A nanobody against an ASCH domain-containing protein

A proline in a helix stood out on the surface of this target, an ASCH domain-containing protein from Actinomycetes, with several residues of the starting nanobody gathered around it. Nothing here was measured: every structure and every effect on binding was a prediction.

Target sequence: MTFDSQKPPQSAVRVMHLRRPYLDLVASGAKTVEVRVTYPNRRDLAPGQLIRFQAEGAHVLTRVTRVSRYASFEEMLDHEDVAAISGVPESREELLTAIRSIYDETKESLGVITLEVHVVTSES

Starting nanobody: QVQLVESGGGLVQVGGSLRLSCVVSGSVSRGSIPGWYRQAPGKRREMVADINPLGIAYYAGSVKGRFTISRDNAKKTSYLQMNNVKPEDTGVYYCRLGFFREYWGQGTQVTVSS

In silico complex, binder last:
Amino acid sequence: MTFDSQKPPQSAVRVMHLRRPYLDLVASGAKTVEVRVTYPNRRDLAPGQLIRFQAEGAHVLTRVTRVSRYASFEEMLDHEDVAAISGVPESREELLTAIRSIYDETKESLGVITLEVHVVTSES
Amino acid sequence: QVQLVESGGGLVQVGGSLRLSCVVSGSVSRGSIPGWYRQAPGKRREMVADINPLGIAYYAGSVKGRFTISRDNAKKTSYLQMNNVKPEDTGVYYCRLGFFREYWGQGTQVTVSS
């Protein structure tokens, strides 16, 4: 048995798609937490991972600073900054009420993953 | 339950103007992104306009400069002002609301006639 295998490089870039209006919120720093609810194959995301968020005609490179996992949207909202998710100030109650009006049990039972991200600025 | 109801569609002459409205019923986040999509016969549904929570609007190139999206959060309504319409603007216009899930209205027909 050998232990010489290395962890995958954290510099490897994973691409995630966002609609342009959300991408611009990430680019401005207003939105720092991305929430995914149907990510059955994303269990290997970890801090240090590079994520390029892409939309038609634009992209933003980010680095993951935190990965958190929750059993439900309610649990997630107990631990996450609502404004960091939505990109604007709004109350927890407002966001949770909206989620409860649209979210079914099947989606919630898959679990919730949040990615806290930091925009990577590069010099040219 | 979130429901989206479009109104304002109909017949409009080339070069004319039409205003579409989309009223959202139910609870929505201020972080949601209203939008308008359209589908011409035999074509895929395509983006027309989106407006983000900061009020920044995004347009398809084919409508930029002619169409304007706006939102009224107090009324839970988004608007699409269509000016200088062209025959290629004919189609069913769907309002969309983006959040964790995307919601779609039933669509409203816009027909541009010469």
């Amino acid at each position: 048995m050998t232990f010489d295998s290395q962890k995958p490089p954290q510099s490897a870039v994973r691409v995630m798609h966002l609609r342009r209006p959300y991408l611009d919120l990430v680019a401005s720093g207003a939105k720092t937490v991305e929430v995914r609810v149907t990510y059955p194959n994303r269990r290997d995301l970890a801090p240090g991972q590079l994520i390029r968020f892409q939309a038609e005609g634009a992209h933003v490179l980010t680095r993951v600073t935190r990965v958190s996992r929750y059993a439900s949207f309610e649990e997630m909202l107990d631990h996450e900054d609502v404004a960091a998710i939505s990109g604007v100030p709004e109350s927890r109650e407002e966001l949770l009420t909206a989620i409860r009006s649209i979210y079914d049990e099947t989606k919630e039972s898959l679990g919730v993953i949040t990615l806290e991200v930091h925009v990577v600025t590069s010099e040219s | 339950q979130v429901q989206l109801v479009e109104s304002g569609g109909g017949l409009v002459q080339v070069g004319g103007s039409l205003r579409l409205s989309c009223v959202v019923s139910g609870s929505v986040s201020r972080g949601s992104i209203p939008g308008w999509y359209r589908q011409a016969p035999g074509k895929r549904r395509e983006m027309v306009a989106d407006i983000n929570p900061l009020g920044i609007a995004y347009y398809a190139g084919s409508v930029k400069g002619r169409f304007t999206i706006s939102r009224d959060n107090a009324k839970k309504t988004s608007y699409l002002q269509m000016n200088n319409v062209k025959p290629e603007d004919t189609g069913v216009y769907y309002c969309r609301l983006g959040f964790f899930r995307e919601y779609w209205g039933q669509g409203t027909q816009v027909t541009v006639s010469s």

Residues were numbered sequentially along each chain, without an antibody numbering scheme. The proline was the target's Pro21, in a helical stretch with Tyr22, Asp24 and Leu25, just after Arg19. The site also took in a loop carrying Val88 and Glu90, and a helix running through Glu94 to Ile102. Of the nanobody's three binding loops, CDR2 lay mainly by Pro21, CDR1 reached Glu90 and Glu94, and CDR3 spanned Arg19, Tyr22 and Ile102. Each design was made from, and compared with, the parent sequence, meaning the best one so far. All substitutions were in the nanobody.

The first design had proline in place of Gly98 and leucine in place of Glu102, and it was predicted to bind more weakly. The backbone of Gly98 had hydrogen-bonded to the target's Tyr22, and Glu102 had formed a salt bridge with the target's Arg19. Proline restricts the backbone and leucine has no charge, so either may have cost an interaction. No reliable pose emerged, leaving the new contacts unknown.

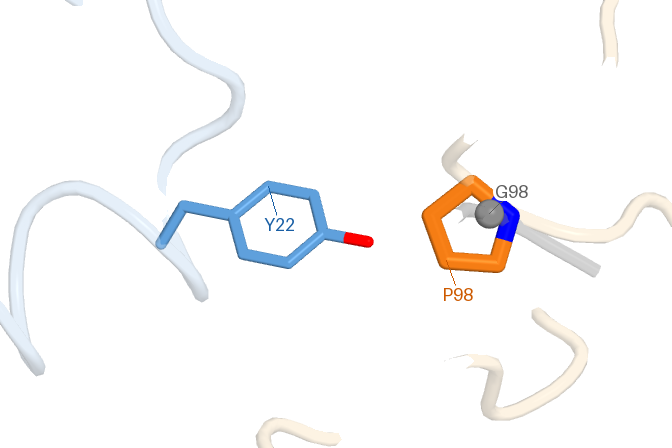
Proline in place of Gly98 near the target's Tyr22, overlaid on the parent pose, with the old side chain gray, the new one orange and target residues blue. In every panel, a dashed line is a polar contact in that particular model; the discussion ignores those that don't recur across predictions.

With lysine in place of Phe99 and phenylalanine in place of Tyr103, the predicted effect was negative. Phe99 had rested against the target's Leu95, Ile99 and Ile102, a greasy setting that probably suited a charge poorly. The nanobody's Tyr103 had hydrogen-bonded to the backbone of the target's Ile102, and phenylalanine lacks its hydroxyl. The uncertain model could confirm neither explanation.

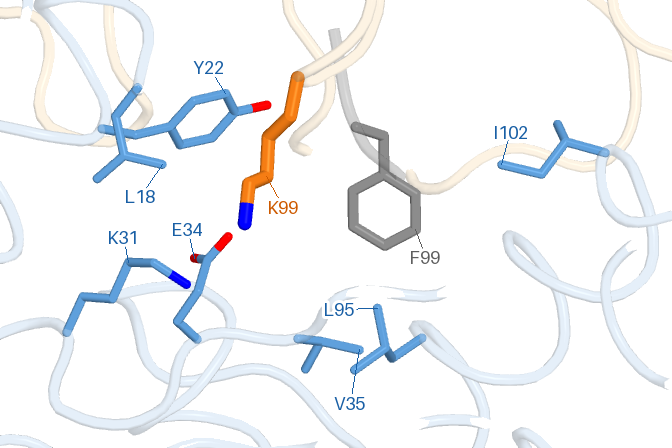
Lysine in place of Phe99 on the parent pose, near the target's Tyr22, Val35, Leu95 and Ile102.

Valine in place of Ile33, with methionine in place of Tyr103, gave a design predicted to bind more weakly. Ile33 had lain against the target's Pro21 and Tyr22, and Tyr103 against its Ile102. Both replacements trimmed a side chain while keeping it hydrophobic, but without a dependable pose the cause remained unclear.

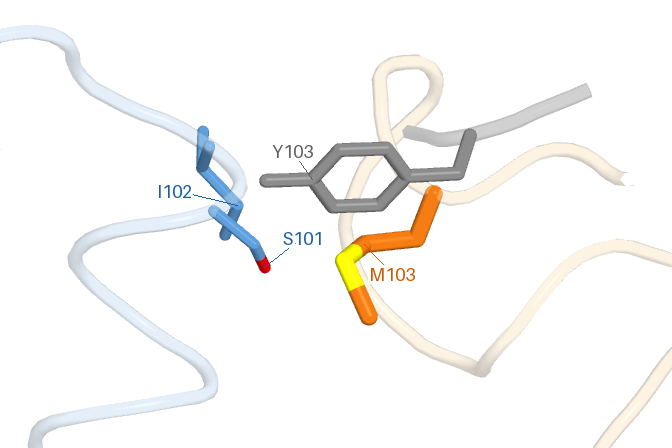
Methionine in place of Tyr103, beside the target's Ser101 and Ile102.

The predicted effect of leucine in place of Pro53 and tryptophan in place of Phe99 was negative. Pro53 had nestled against the target's Leu25 and Val88, and Phe99 among its hydrophobic helix residues. Both replacements were larger and may have crowded these surfaces, although the complex could not be modelled with confidence.

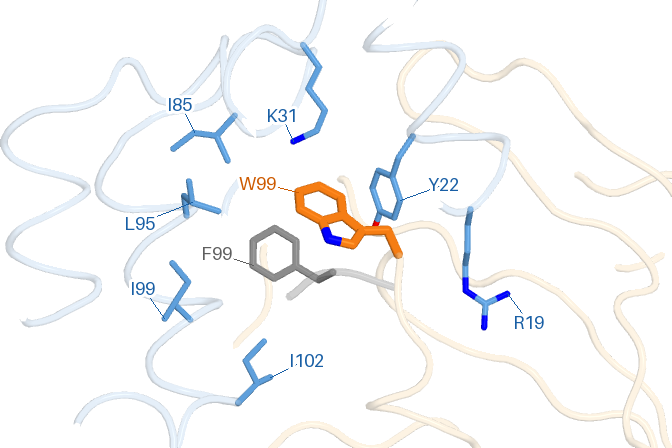
Tryptophan in place of Phe99 on the parent pose, near the target's Tyr22, Leu95, Ile99 and Ile102.

A design with alanine in place of Ser29 and serine in place of Gly31 was predicted to bind more weakly. Ser29 had hydrogen-bonded to the target's Glu90, while Gly31 had only grazed its Tyr22, Ser86, Val88 and Glu90. No trustworthy pose was found. Glycine permits backbone shapes that other residues resist, so even a small addition might have disturbed the loop.

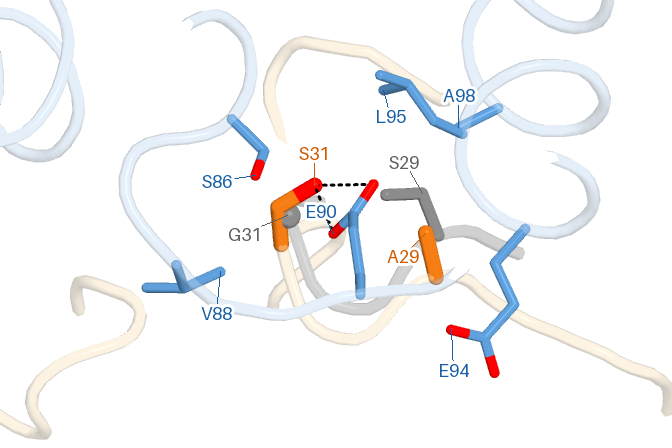
Alanine in place of Ser29 and serine in place of Gly31, near the target's Ser86, Val88, Glu90 and Glu94.

With phenylalanine in place of Ser29 and valine in place of Ile33, the predicted effect was positive. Phe29 gave up the serine's hydrogen bond and merely brushed the target's Glu90, while Val33 kept the contact with its Pro21 and Tyr22. Nearby, a backbone hydrogen bond to the target's Glu90 passed from Arg30 to Gly31, and Ser27 left its Thr97. Val28 now met the target's Ala98, and Asn52 hydrogen-bonded to the backbone of its Pro21. The benefit may therefore have come from a resettling of the loops. This design became the parent sequence.

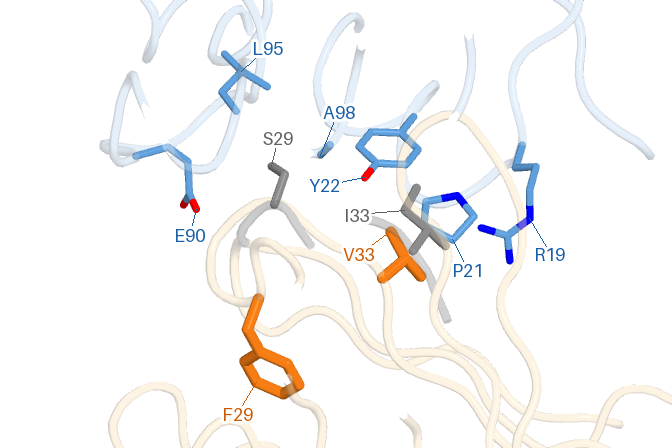
Phenylalanine in place of Ser29 and valine in place of Ile33, with the target's Pro21, Tyr22 and Glu90.

Lysine in place of Arg101 and methionine in place of Tyr103 produced a design predicted to bind more tightly. Lys101 leaned on the target's Ile102 as arginine had, and Met103 exchanged the tyrosine's hydrogen bond, by then to the target's Ser101, for contact with that same isoleucine. The nanobody's Val2 joined them there, and Tyr37 and Asp50 gained contacts with the target's Arg19 and Pro21 respectively, while Val28, Phe99 and Phe100 lost some packing. Flexible chains may have fitted well around the isoleucine. Both substitutions were carried forward, so the parent sequence now held Val33 and Met103, the very pair that had fared poorly in the starting background.

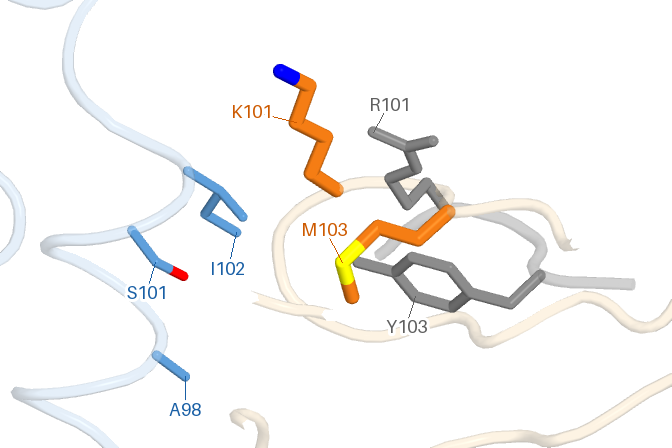
Lysine in place of Arg101 and methionine in place of Tyr103, with the target's Ala98, Ser101 and Ile102.

With leucine in place of both Phe29 and Asp50, the predicted effect was strongly negative. Phe29 had hardly reached the target, but Asp50 had formed a salt bridge with its Arg19 and touched its Pro21. Removing that charge partner was a plausible cause, though the design yielded no credible pose in which to check it.

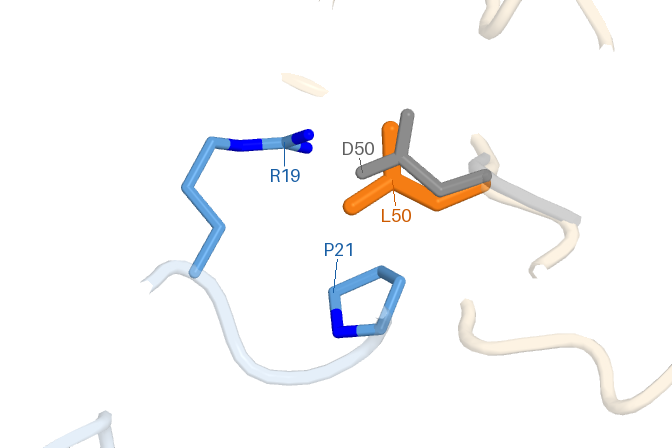
Leucine in place of Asp50 on the parent pose, beside the target's Arg19 and Pro21.

Phenylalanine in place of Gly26 and histidine in place of Arg30 left predicted binding about the same. Both original residues had only skimmed the target. Phe26 found no lasting contact, and His30 settled against the target's Val88, while Val2 and Phe100 lost contact with its Ile102 and Leu95 respectively. Gains and losses may have cancelled, and the parent sequence was kept.

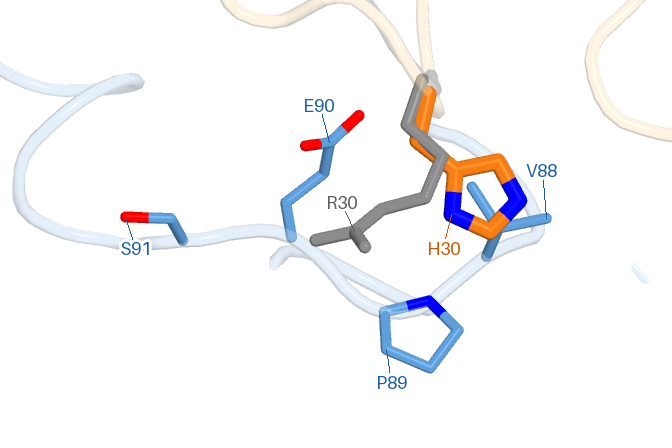
Histidine in place of Arg30, by the target's Val88, Pro89, Glu90 and Ser91.

A design carrying methionine in place of Ser27 and tyrosine in place of Phe100 was predicted to bind much more weakly. Ser27 had lain just within reach of the target's Ala98, whereas Phe100 had sat among its Val35, Met76, Leu95 and Ile99. An added hydroxyl may have been hard to fit into that nonpolar pocket, but the pose was too uncertain to tell.

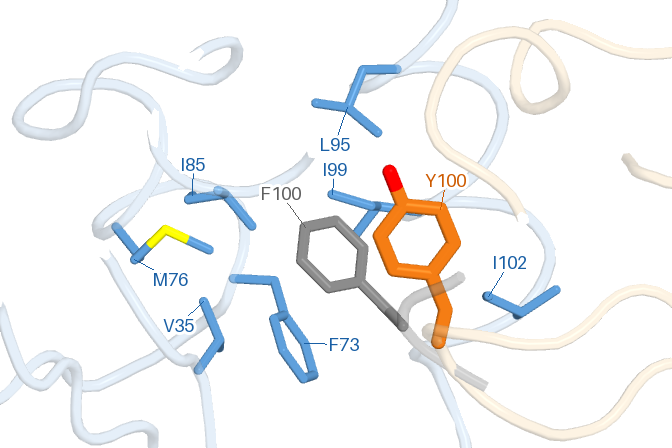
Tyrosine in place of Phe100 on the parent pose, among the target's Val35, Met76, Leu95 and Ile99.

With aspartate in place of Ser27 and serine in place of Phe100, the design was predicted to bind more tightly. The pose shifted, and Ser100 lay against the target's Ser101, outside the pocket that phenylalanine had occupied. Val28 moved from the target's Glu90 and Glu94 to its Thr97, Arg30 gained packing on that Glu90 and a backbone hydrogen bond to that Glu94, and Val2 lost its contact with the target's Ile102. Asp27 ended up near the target's Glu93 and Glu94, where like charges should repel, so its own contacts did not explain the gain. The smaller Ser100 may have allowed a better overall seating. This became the parent sequence.

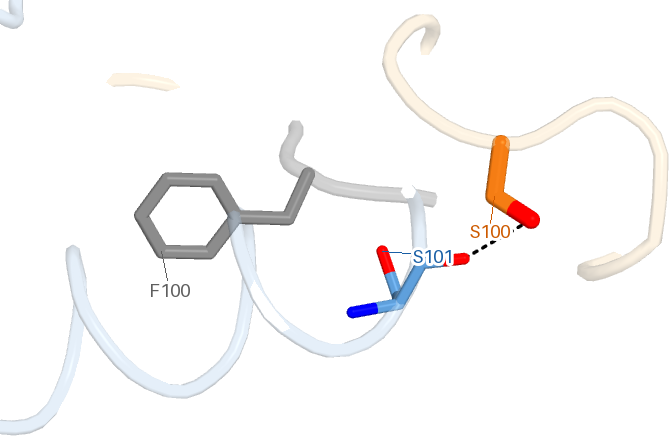
Serine in place of Phe100 beside the target's Ser101, with the previous nanobody overlaid on the new pose.

The predicted effect of tyrosine in place of Asp27 and aspartate in place of Gly31 was strongly negative. One acid was removed from beside the target's Glu93 and Glu94, but another appeared where the backbone of Gly31 had hydrogen-bonded to its Glu90. Crowding or repulsion there may have outweighed any relief; no firm pose was obtained.

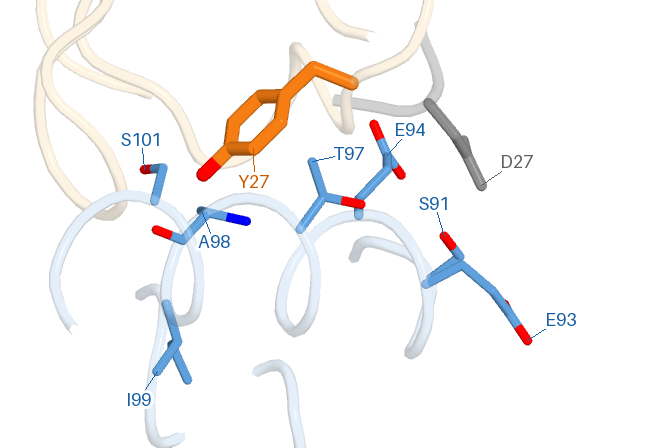
Tyrosine in place of Asp27 on the parent pose, near the target's Glu93, Glu94 and Thr97.

Glycine in place of Val28, together with tyrosine in place of Phe29, was predicted to weaken binding greatly. Val28 had covered the target's Thr97 and Ala98, which glycine has no side chain to do. Phe29 had hydrogen-bonded to the target's Glu94 through its backbone, which tyrosine could in principle also do. Lost packing was thus the simpler inference, though the model was unreliable.

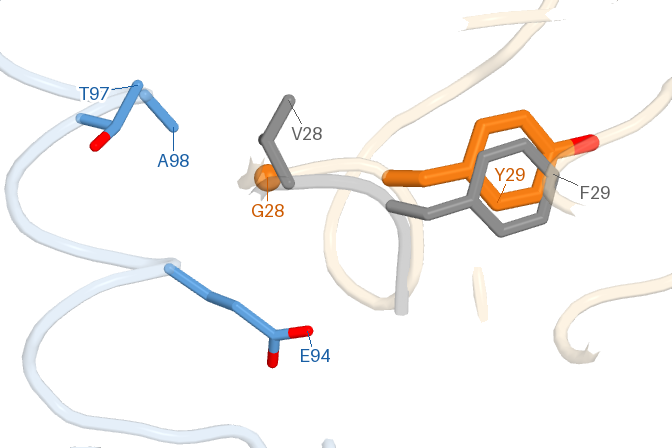
Glycine in place of Val28 and tyrosine in place of Phe29, with the target's Glu94, Thr97 and Ala98.

With aspartate in place of Asn52 and histidine in place of Tyr58, the design was predicted to bind far more weakly. Asn52 had hydrogen-bonded to the backbone of the target's Pro21, and aspartate lacks the amide needed to donate that bond. Tyr58 had lain across the target's Arg20 and Pro21 and bonded to its Asp24, perhaps beyond a histidine's reach. The new arrangement remained unresolved.

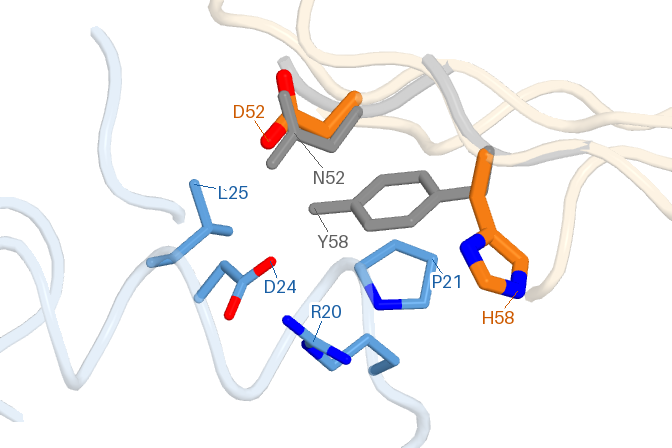
Aspartate in place of Asn52 and histidine in place of Tyr58 on the parent pose, near the target's Arg20, Pro21 and Asp24.

Lysine in place of Phe29 and glutamate in place of Ser100 had a large negative predicted effect. Phe29 had bonded through its backbone to the target's Glu94, and Ser100 had touched its Ser101. Lysine might have seemed suited to the acidic helix, yet no convincing pose formed. Glutamate may have been too long for its spot, but the old contacts offered no clear explanation.

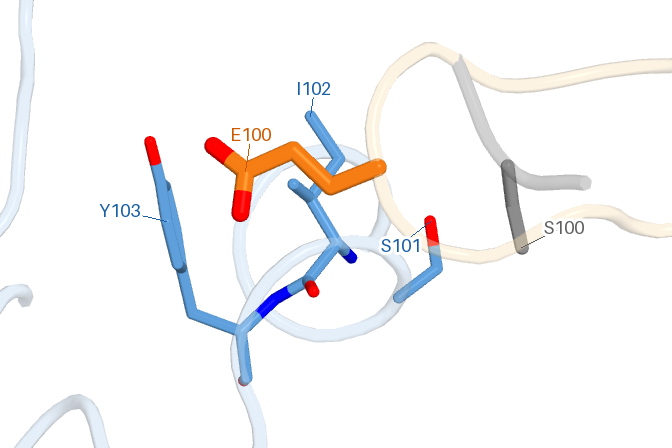
Glutamate in place of Ser100 on the parent pose, near the target's Ser101, Ile102 and Tyr103.

A design with serine in place of Phe29 and leucine in place of Asn52 was predicted to bind much more weakly. Position 29 returned to its starting residue, and leucine could not reproduce the asparagine's hydrogen bond to the target's Pro21. The pose was again doubtful. The phenylalanine may have helped shape CDR1, although it was never changed alone.

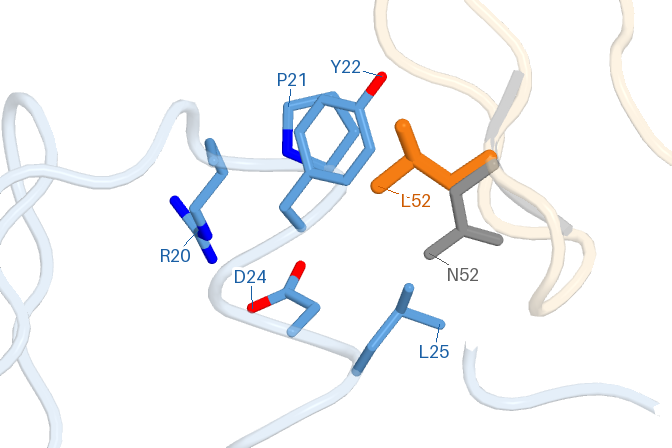
Leucine in place of Asn52 on the parent pose, near the target's Pro21, Tyr22 and Leu25.

For glutamate in place of Gly31 and arginine in place of Leu54, the predicted effect was sharply negative. Gly31 had bonded to the target's Glu90, and Leu54 had rested on its Leu25. The substitutions would have set an acid beside an acid and a charge against a hydrophobic side chain. Either could explain why no settled pose was found.

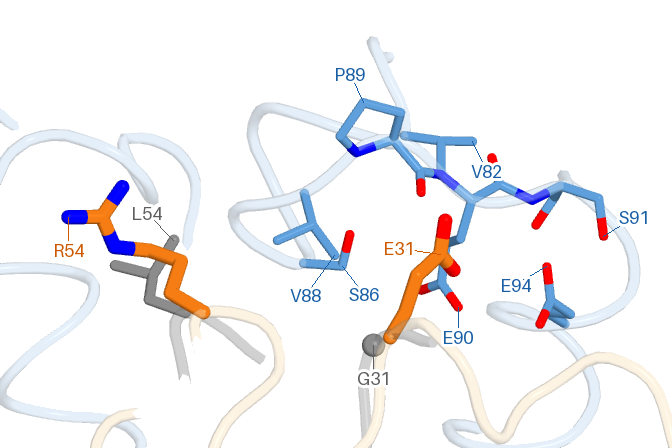
Glutamate in place of Gly31 and arginine in place of Leu54 on the parent pose, with the target's Ser86, Val88 and Glu90.

With serine in place of both Gly31 and Asn52, the design was predicted to bind far more weakly, and its placement was uncertain. Serine may have been too short to reach the backbone of the target's Pro21 from position 52. At position 31, by the target's Glu90, neutral and acidic replacements alike had accompanied losses, suggesting a need for glycine's size or flexibility.

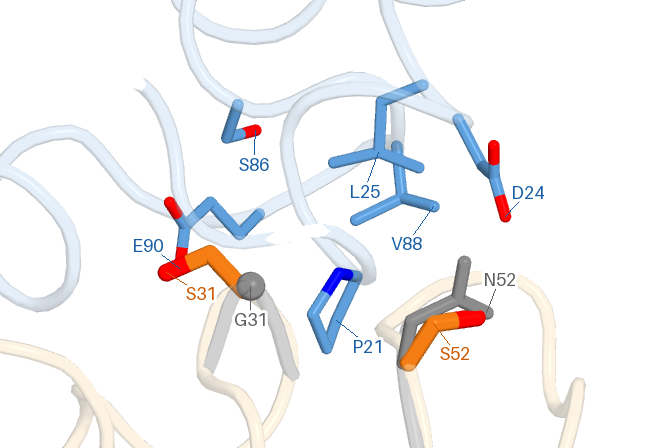
Serine in place of Gly31 and Asn52 on the parent pose, near the target's Pro21, Val88 and Glu90.

Histidine in place of Val28 and tyrosine in place of Pro53 had a strongly negative predicted effect. Valine had fitted against the target's Thr97 and Ala98, and proline against its Leu25 and Val88. No confident model resulted, but, as with leucine at position 53, extra bulk may have pushed closely matched surfaces apart.

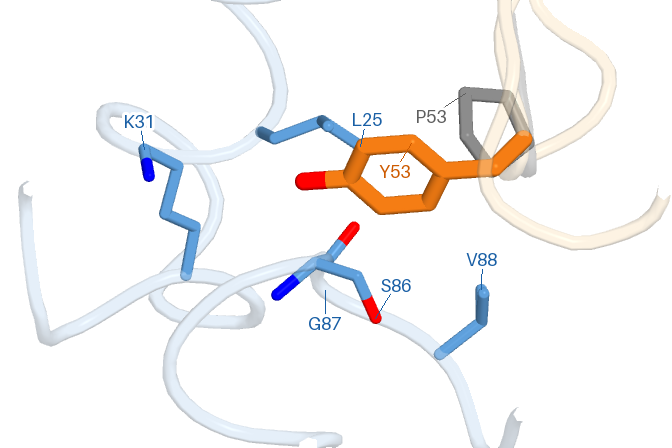
Tyrosine in place of Pro53 on the parent pose, near the target's Leu25, Gly87 and Val88.

The best design overall carried Asp27, Phe29, Val33, Ser100, Lys101 and Met103. It was predicted to bind much more tightly than the starting nanobody, with moderate confidence in its modelled interface.

Final nanobody: QVQLVESGGGLVQVGGSLRLSCVVSGDVFRGSVPGWYRQAPGKRREMVADINPLGIAYYAGSVKGRFTISRDNAKKTSYLQMNNVKPEDTGVYYCRLGFSKEMWGQGTQVTVSS

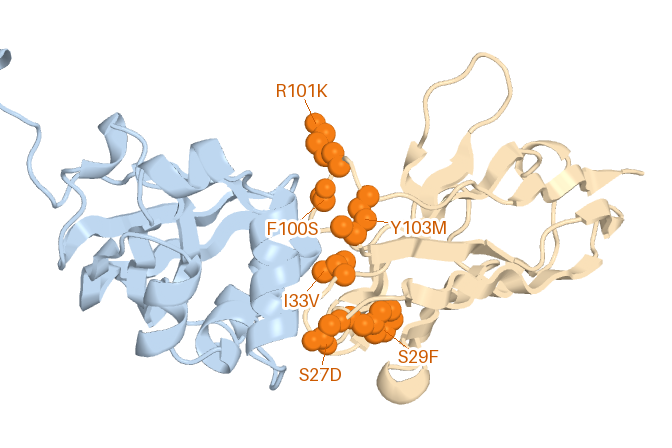
The final complex, with the target pale blue, the nanobody pale orange and side chains that differ from the start as orange spheres.

Because substitutions always came in pairs, the preferences of single positions remained inferences. Around the target's Pro21, the predictions favored a compact hydrophobic residue at nanobody position 33, the amide of Asn52, the ring and hydroxyl of Tyr58 reaching the target's Asp24, and an acid at position 50 facing its Arg19. Pro53 and Leu54 supplied nonpolar cover for the target's Leu25, and the backbones of Gly98 and Phe99 bonded to its Tyr22.

Along the target's other helix and the loop before it, the predictions favored valine at nanobody position 28, phenylalanine at 29 and 99, and a small serine at 100, with the backbone of residues 29 to 31 bonding to the target's Glu90 and Glu94. Lys101 and Met103 had helped as a pair but made no clear contact in the final pose. The predictions argued against any of the side chains tried at position 31, added bulk at 53, charge at 54 or 99, and loss of the polar partners for the target's Arg19, Pro21 and Asp24.